Side-chain replacements in a nanobody designed against an Xcc1710-like protein

The target is an Xcc1710-like domain-containing protein from Burkholderiaceae, with the sequence: MKLHQESLQANNAVTAYGPDYVDINKERFTHSVVVQPTGPVQAWPVNSFTALQPEHFAALLDGTPEVVIFGSGQRLRFPHPRLTSALTSVRIGVETMDFQAACRTYNILMAEGRKVTAVLLIENETSA

The starting nanobody, numbered sequentially rather than by an antibody scheme, is: EVQLVESGGGLVQPGGSLRLSCAASGFKLKKYDISWVRQAPGKGLEWIGRIDEDGKTDYNPSLKSLVTISRDNSKNTLYLQMNSLRAEDTATYYCARLEEVTGSLHGPKPDEKEYWGQGTTVTVSS

Backbone model:
């Protein structure tokens, strides 16, 4: 159905990104976000990699995703397995990549109709 | 200098088995929690499992039936045995000394980095 592309305004898509921001459906966010194909973009309450706690990832269970894409920011950094254990223990896939790759991968999976959650870390310039 | 070097990758047929090695230098493997992590083409990093200082293993439940991690302290070498390989197991496989979550709350400074090997590529032909 060709009309689905024009009605995809209900789906959240990454439309731009930069070192300290991400645009979802042309709306700019300068803080960490949780993005799902439908529903509002949520703030993710962490602004540095070293401040990650297991609860930050456990909160992502609520969306019942098939897969979580973690964008670790401008540099690829891998969260210790204990941080993501709530997700992996129920067999939710977790993939870690840098910010640019996470945005692109989210858009691909969302466009395929996959139940994907992107969690995108945006760090303050002084707290990195 | 801390180094990790993976080897043993290559082409394997579906259903086959492969053992990967991770040779460590500059530190003793037995003193650290060491993980295996993989990255399939076009995908992100996925944790496979880890072995701690006491030799206790912990695995990603999605992969637990396919993999076994072991360590030979005399060779300072870590192993990943993979069985019943599928096309989706095609990836570059890394060993890594990751920051300890408990230690990072009370120990390592923000500048302390993870140590990764360059990876070894496994291709499962299907």
């Amino acid at each position: 159905m060709k009309l689905h592309q024009e009605s995809l305004q209900a789906n959240n898509a990454v439309t731009a990104y930069g070192p300290d921001y991400v645009d979802i459906n042309k709306e700019r966010f300068t803080h960490s976000v949780v993005v799902q194909p439908t529903g509002p973009v949520q703030a993710w309450p962490v602004n540095s990699f070293t401040a990650l706690q297991p609860e930050h990832f456990a909160a992502l269970l609520d969306g019942t995703p098939e897969v979580v894409i973690f964008g670790s920011g401008q540099r690829l950094r891998f969260p210790h397995p204990r941080l993501t254990s709530a997700l992996t223990s129920v067999r939710i896939g977790v993939e870690t990549m840098d910010f640019q790759a996470a945005c692109r991968t989210y858009n691909i999976l969302m466009a395929e109709g996959r139940k994907v959650t992107a969690v995108l870390l945006i760090e303050n310039e002084t707290s990195a | 200098e801390v180094q990790l070097v993976e080897s043993g990758g290559g082409l394997v047929q579906p259903g086959g088995s492969l053992r990967l090695s991770c040779a460590a230098s500059g530190f003793k493997l037995k003193k650290y929690d060491i993980s295996w992590v993989r990255q399939a083409p076009g995908k992100g990093l996925e944790w496979i499992g880890r072995i701690d200082e006491d030799g206790k293993t912990d695995y990603n439940p999605s992969l637990k039936s396919l993999v076994t991690i072991s360590r030979d302290n005399s060779k300072n070498t870590l192993y990943l045995q993979m069985n019943s390989l599928r096309a989706e197991d095609t990836a570059t496989y890394y060993c890594a000394r990751l920051e300890e979550v408990t230690g990072s709350l009370h120990g390592p400074k923000p500048d302390e980095k993870e140590y990764w090997g360059q990876g070894t590529t496994v291709t499962v032909s299907s």

All structures and outcomes described here are computed predictions, and none has been measured in an experiment.

The first candidate, D33Y+L105D+K109D, comes out far behind the starting design in the prediction. Binder Asp33, in CDR1, originally grazes target His80 and Arg82, while Leu105 and Lys109 in CDR3 make no lasting contact. The candidate cannot be placed on the target with confidence, and the loss cannot be assigned to any one replacement. The starting design remains the baseline, the best design so far, on which each new candidate is built.

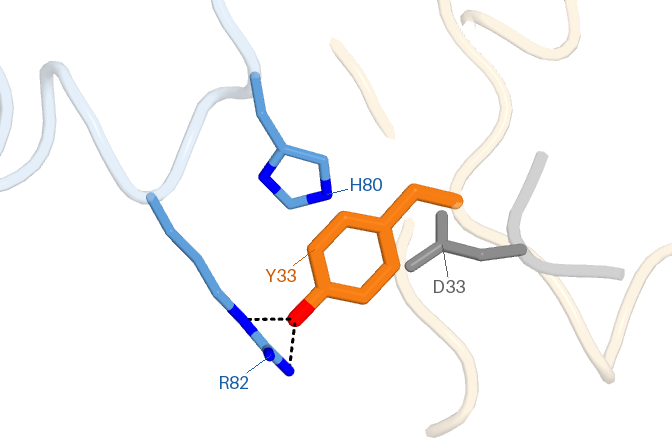
D33Y is shown near target His80 and Arg82, with the old side chain in gray, the new one in orange and target residues in blue. Throughout, dashed lines are the polar contacts of just the one model drawn; the text goes by what most predictions agree on, which may be fewer bonds.

D33E alone is computed to be strongly unfavorable. Glutamate keeps the negative charge beside target His80 and Arg82 and adds only a methylene group, yet the light contact of Asp33 gives way to an uncertain binding mode. The contacts do not explain so large a loss.

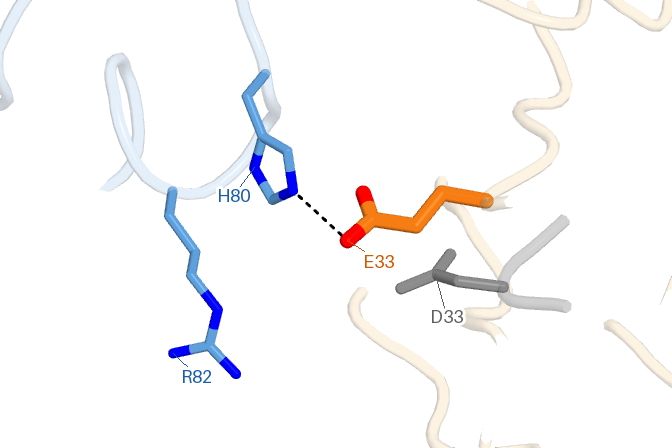
D33E is shown with target His80 and Arg82.

With D33Y+R50W+E100W, the nanobody is expected to be a much weaker binder. All three positions lie near target Arg82: Asp33 brushes it, Arg50 in CDR2 brings a like charge close, and Glu100 in CDR3 forms a salt bridge with it. The aromatic version has no reliable placement. Losing two acidic groups may outweigh any relief from removing Arg50, although the added bulk could also be responsible.

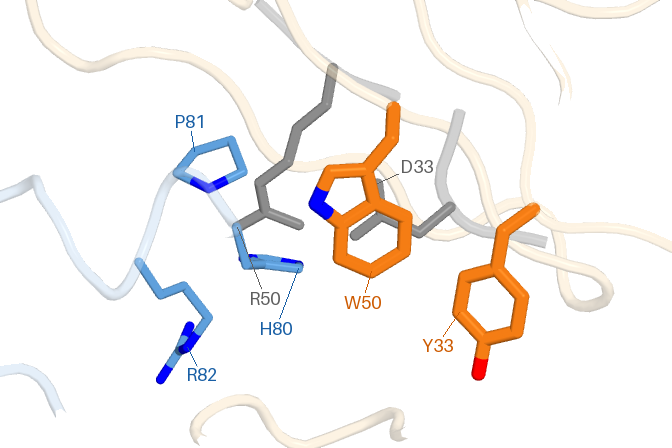
R50W and D33Y are shown beside target His80, Pro81 and Arg82.

D33N+E100R+V101D falls far behind in the prediction. It turns the acidic partner of target Arg82 into another arginine, neutralizes binder Asp33, and puts a carboxylate where Val101 in CDR3 rests against target Leu83. No convincing complex emerges. Charge repulsion and the loss of a nonpolar contact are both plausible causes.

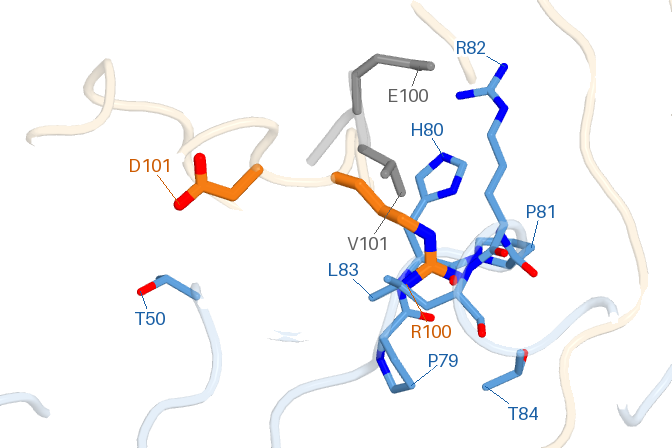
E100R and V101D are overlaid on the baseline pose, near target residues including Arg82 and Leu83.

V101R by itself is computed to be highly unfavorable. The small branched side chain against target Leu83 becomes long and charged, and the binder loses its well-defined position. One possible reason is that another positive charge is poorly tolerated while binder Arg50 already lies close to target Arg82.

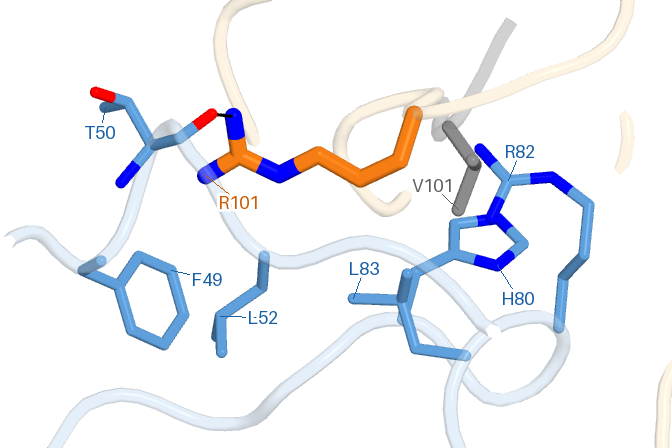
V101R is shown among target residues including Thr50, Arg82 and Leu83.

The D52T candidate is expected to bind far more weakly than the baseline. Asp52, in the binder's CDR2, has no consistent contact with the target, and the threonine version yields no trustworthy pose. Direct contacts offer no explanation.

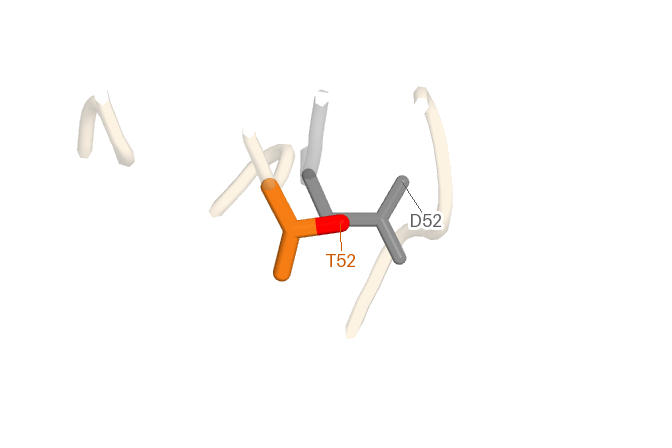
D52T is shown with no target residue close enough to be drawn.

L98F comes out far behind in the prediction. Leu98 in CDR3 lies against target Phe78 and Pro81, within a nonpolar cluster in which binder framework residues Val37, Leu45, Trp47 and Trp116 also meet Phe78. With phenylalanine, the complex is no longer predicted with confidence. Since both side chains are hydrophobic, size or shape probably matters here.

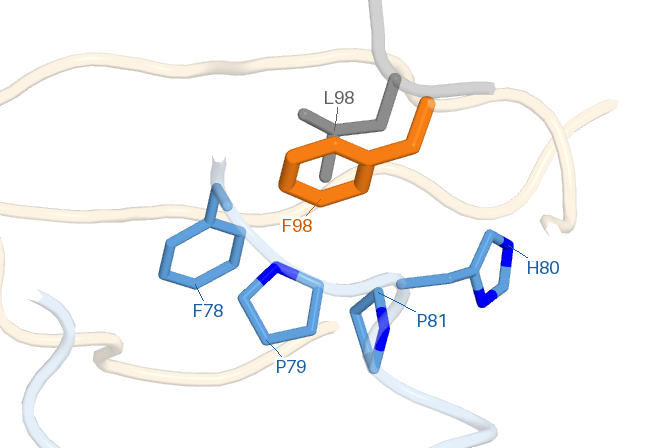
L98F is shown with target Phe78, Pro79, His80 and Pro81.

The combination D33E+R50Y+V101R is computed to be favorable, and it becomes the baseline. Binder Glu33 hydrogen-bonds to target His80, which Asp33 only grazed. Tyr50 makes no persistent contact, but the like charge beside target Arg82 is gone, and Arg101 lies against target Thr50 where valine met Leu83. D33E and V101R are each strongly unfavorable alone, so their effects depend on context. Removing binder Arg50 may be what makes them acceptable, although no candidate isolates R50Y.

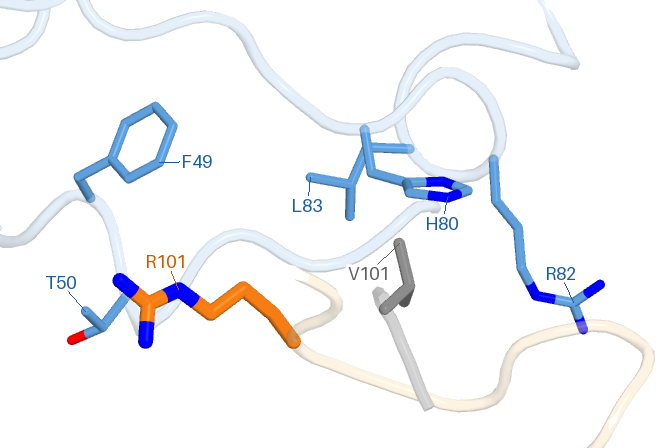
V101R is shown with target Phe49, Thr50, His80, Arg82 and Leu83.

On this new baseline, E99T comes out about level in the prediction and is not kept. Glu99 in CDR3 only skims target His80, and threonine does the same. The charge at this position appears to contribute little.

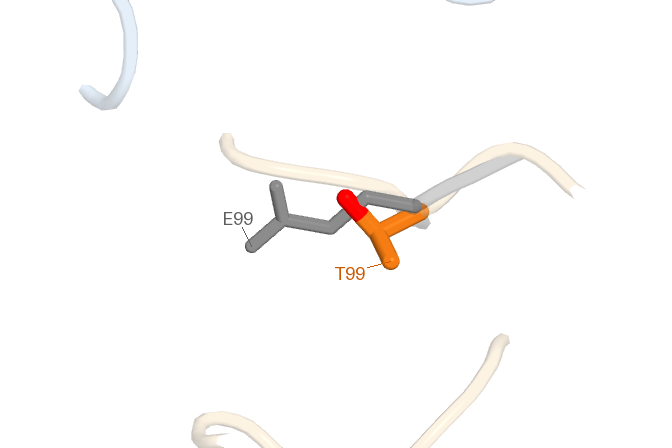
E99T is shown with no target residue within drawing range.

E33Y is expected to give a much weaker binder. It removes the carboxylate that hydrogen-bonds to target His80, and the candidate has no dependable placement. Tyrosine can also form hydrogen bonds, but its bulky, neutral ring is probably a poor substitute for an acid beside target His80 and Arg82.

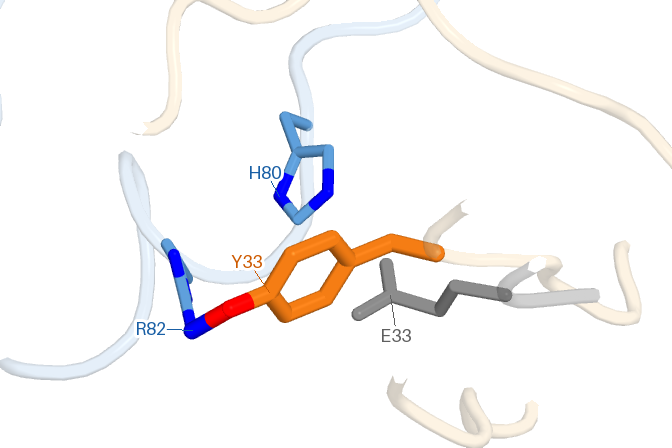
E33Y is shown next to target His80 and Arg82.

D52T, now made alongside Glu33, Tyr50 and Arg101, comes out ahead in the prediction and is carried forward. Binder Asp52 has no stable contact, whereas Thr52 lightly touches target Arg82. That seems too little to explain the gain, but in the resulting baseline binder Tyr50 also rests on target Pro81 and hydrogen-bonds to Arg82, and binder Glu33 forms a salt bridge with Arg82. Threonine may help these neighbors settle. The same replacement is strongly unfavorable in the starting design, so a verdict reached in one background need not hold in another.

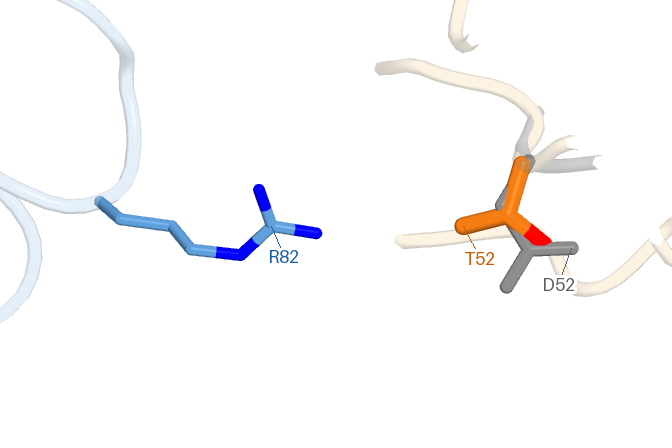
D52T is shown with target Arg82.

I34M+Y50R+T102D is computed to be very unfavorable. Binder Ile34 and Thr102 have no regular target contacts, while Tyr50 engages both Pro81 and Arg82 of the target. The candidate cannot be positioned reliably. Restoring a positive charge near Arg82 is a likely cause, though the other two replacements may contribute.

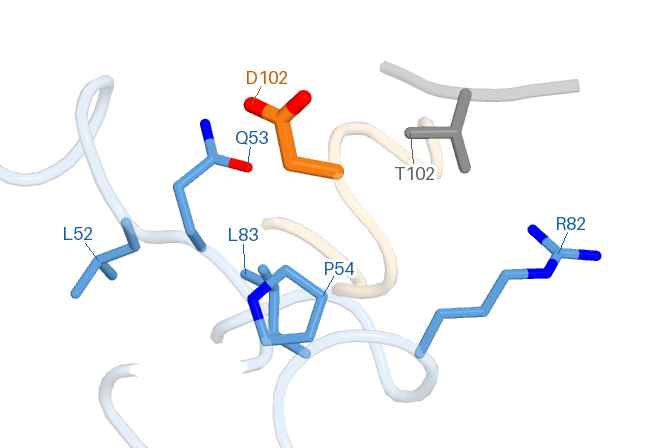
T102D is overlaid on the baseline pose, with target Leu52, Gln53, Pro54, Arg82 and Leu83.

The prediction puts L98T far behind the baseline. Threonine is shorter and more polar than the leucine that fits against target Phe78 and Pro81, and no clear binding mode remains. It probably cannot cover that nonpolar surface as leucine does.

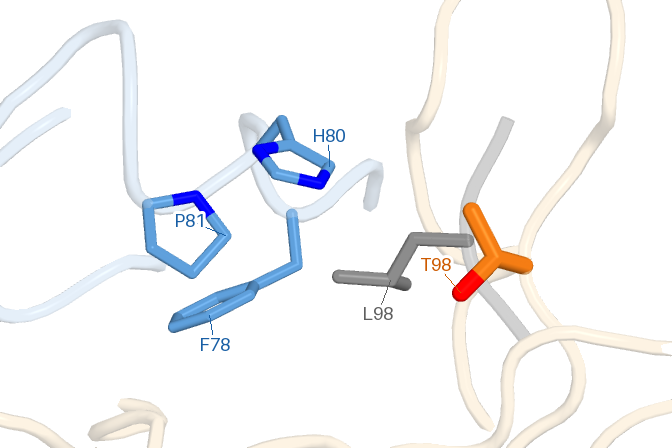
L98T is shown beside target Phe78, His80 and Pro81.

A nanobody carrying Y50P is expected to be a far weaker binder. Proline has neither the aromatic ring nor the hydroxyl of the tyrosine that meets target Pro81 and Arg82, and the pose becomes uncertain. It also restricts the backbone and lacks an amide hydrogen, so it may distort the start of CDR2.

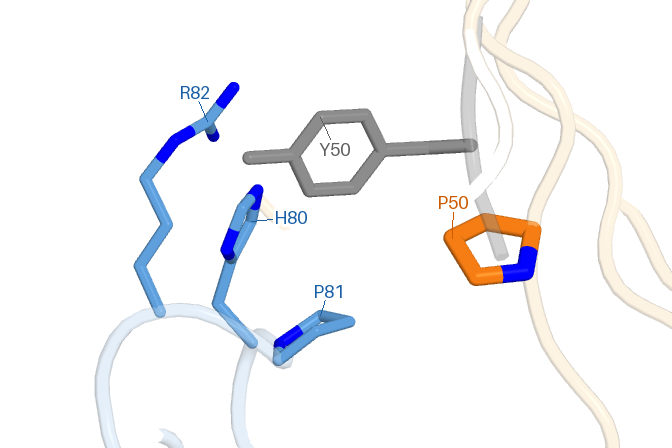
Y50P is shown with target His80, Pro81 and Arg82.

L98I+E99H+T102W is computed to be unfavorable by a wide margin. It alters the branching of the side chain against target Phe78 and Pro81, replaces a glutamate that skims target His80, and adds a large ring at a position with no settled contact. No credible pose results. Sensitivity at binder position 98 would fit the earlier candidates, but isoleucine cannot be blamed separately.

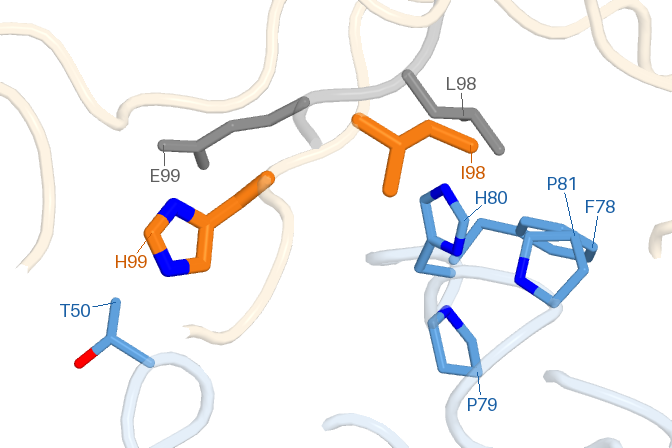
L98I and E99H are shown near target residues including Phe78, His80 and Pro81.

L98H comes out a long way behind in the prediction. Binder His98 lies against target His80 and Pro81 instead of Phe78 and Pro81, and the nanobody shifts. Its Ser104 now meets target Phe49, and its Leu105 gains both packing and a backbone-to-backbone hydrogen bond with target Phe78. In exchange, binder Val37 leaves Phe78, and Glu33 and Glu100 lose their salt bridges to target Arg82. The new contacts apparently do not make up for those lost.

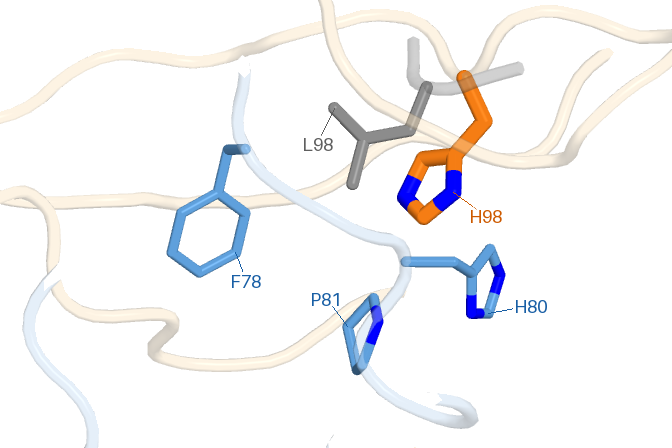
L98H is shown with target Phe78, His80 and Pro81.

S35R is expected to weaken binding greatly. Ser35 in CDR1 just reaches target Pro81, and with arginine there the complex is poorly defined. A long, charged side chain probably finds too little room beside the nonpolar center of the interface.

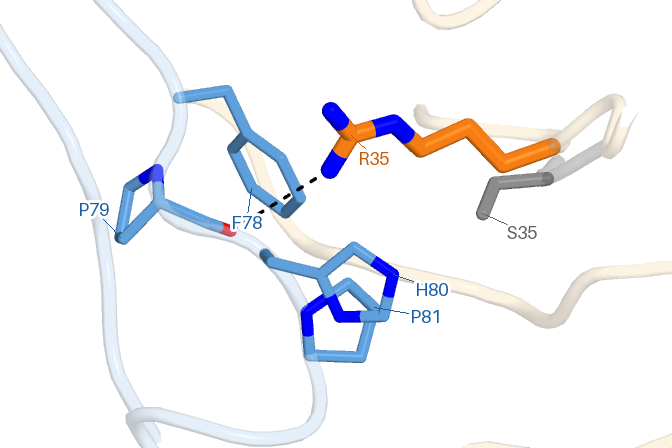
S35R is shown near target Phe78, Pro79, His80 and Pro81.

Y50S+L98M+T102D is computed to be strongly unfavorable. The nanobody adopts a different pose, in which its Ser50 only brushes target His80 and Arg82, without the packing and hydrogen bond of tyrosine. Binder Met98 meets target His80 and Pro81 but not Phe78, and Asp102, at a previously unengaged position, forms a salt bridge with target Arg75. The individual effects cannot be separated, but a new salt bridge is evidently no guarantee of a better prediction.

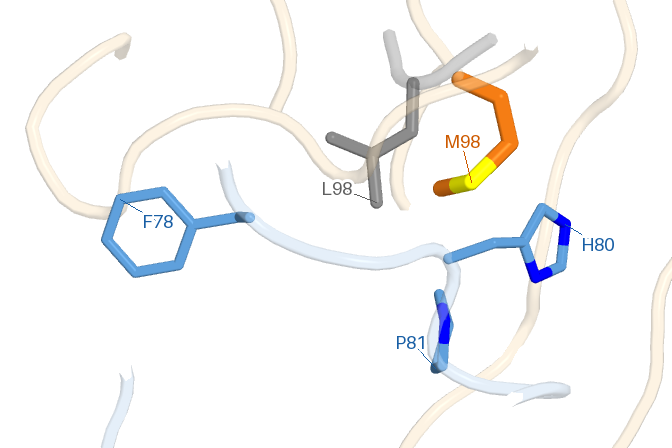
L98M is shown beside target Phe78, His80 and Pro81.

The best design overall carries D33E+R50Y+D52T+V101R. It comes out far ahead of the starting design in the prediction, and its interface is modelled with moderate confidence. Its sequence is: EVQLVESGGGLVQPGGSLRLSCAASGFKLKKYEISWVRQAPGKGLEWIGYITEDGKTDYNPSLKSLVTISRDNSKNTLYLQMNSLRAEDTATYYCARLEERTGSLHGPKPDEKEYWGQGTTVTVSS

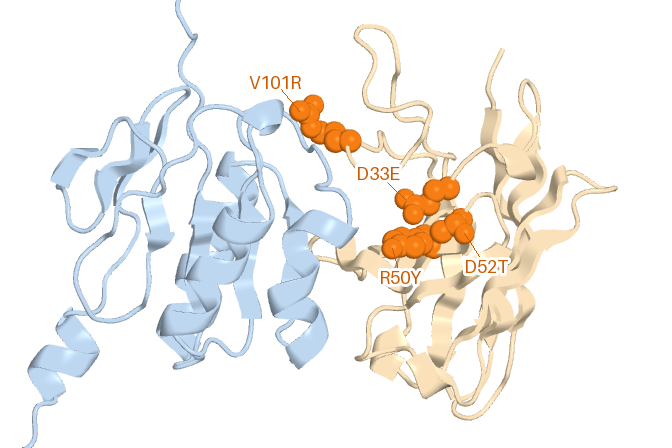
The whole final complex is shown with the target in pale blue, the binder in pale orange and the side chains that differ from the start as orange spheres.

Against this target, the predictions favor a binder that covers Phe78 and Pro81 with well-fitted nonpolar side chains. Binder Val37, Leu45, Trp47, Leu98 and Trp116 gather around Phe78, with Trp47 and Leu98 also reaching Pro81. The framework extends the interface through backbone hydrogen bonds from Gly44 and Leu45 to target Glu95 and Thr96, respectively, and through the packing of Lys43 against target Glu95 and of Pro61 against target Thr88, Ser89 and Arg91. These framework positions are never varied, so their importance is inferred from contacts alone. At binder position 98, leucine is clearly preferred to phenylalanine, threonine and histidine.

Around target His80 and Arg82, the predictions favor glutamates at binder positions 33 and 100, together with tyrosine at 50 and threonine at 52. They are best treated as a set, since Glu33 and Thr52 are each unfavorable when introduced alone into the starting design. Arg101 accompanies them but is not among the main final contacts, and position 99 accepts threonine with little change. The predictions argue against tyrosine at 33, arginine at 35, proline at 50 and combinations that place positive charge next to target Arg82. They also disfavor shifted poses that gain new contacts at the expense of the established packing around Phe78 and the salt bridges to Arg82.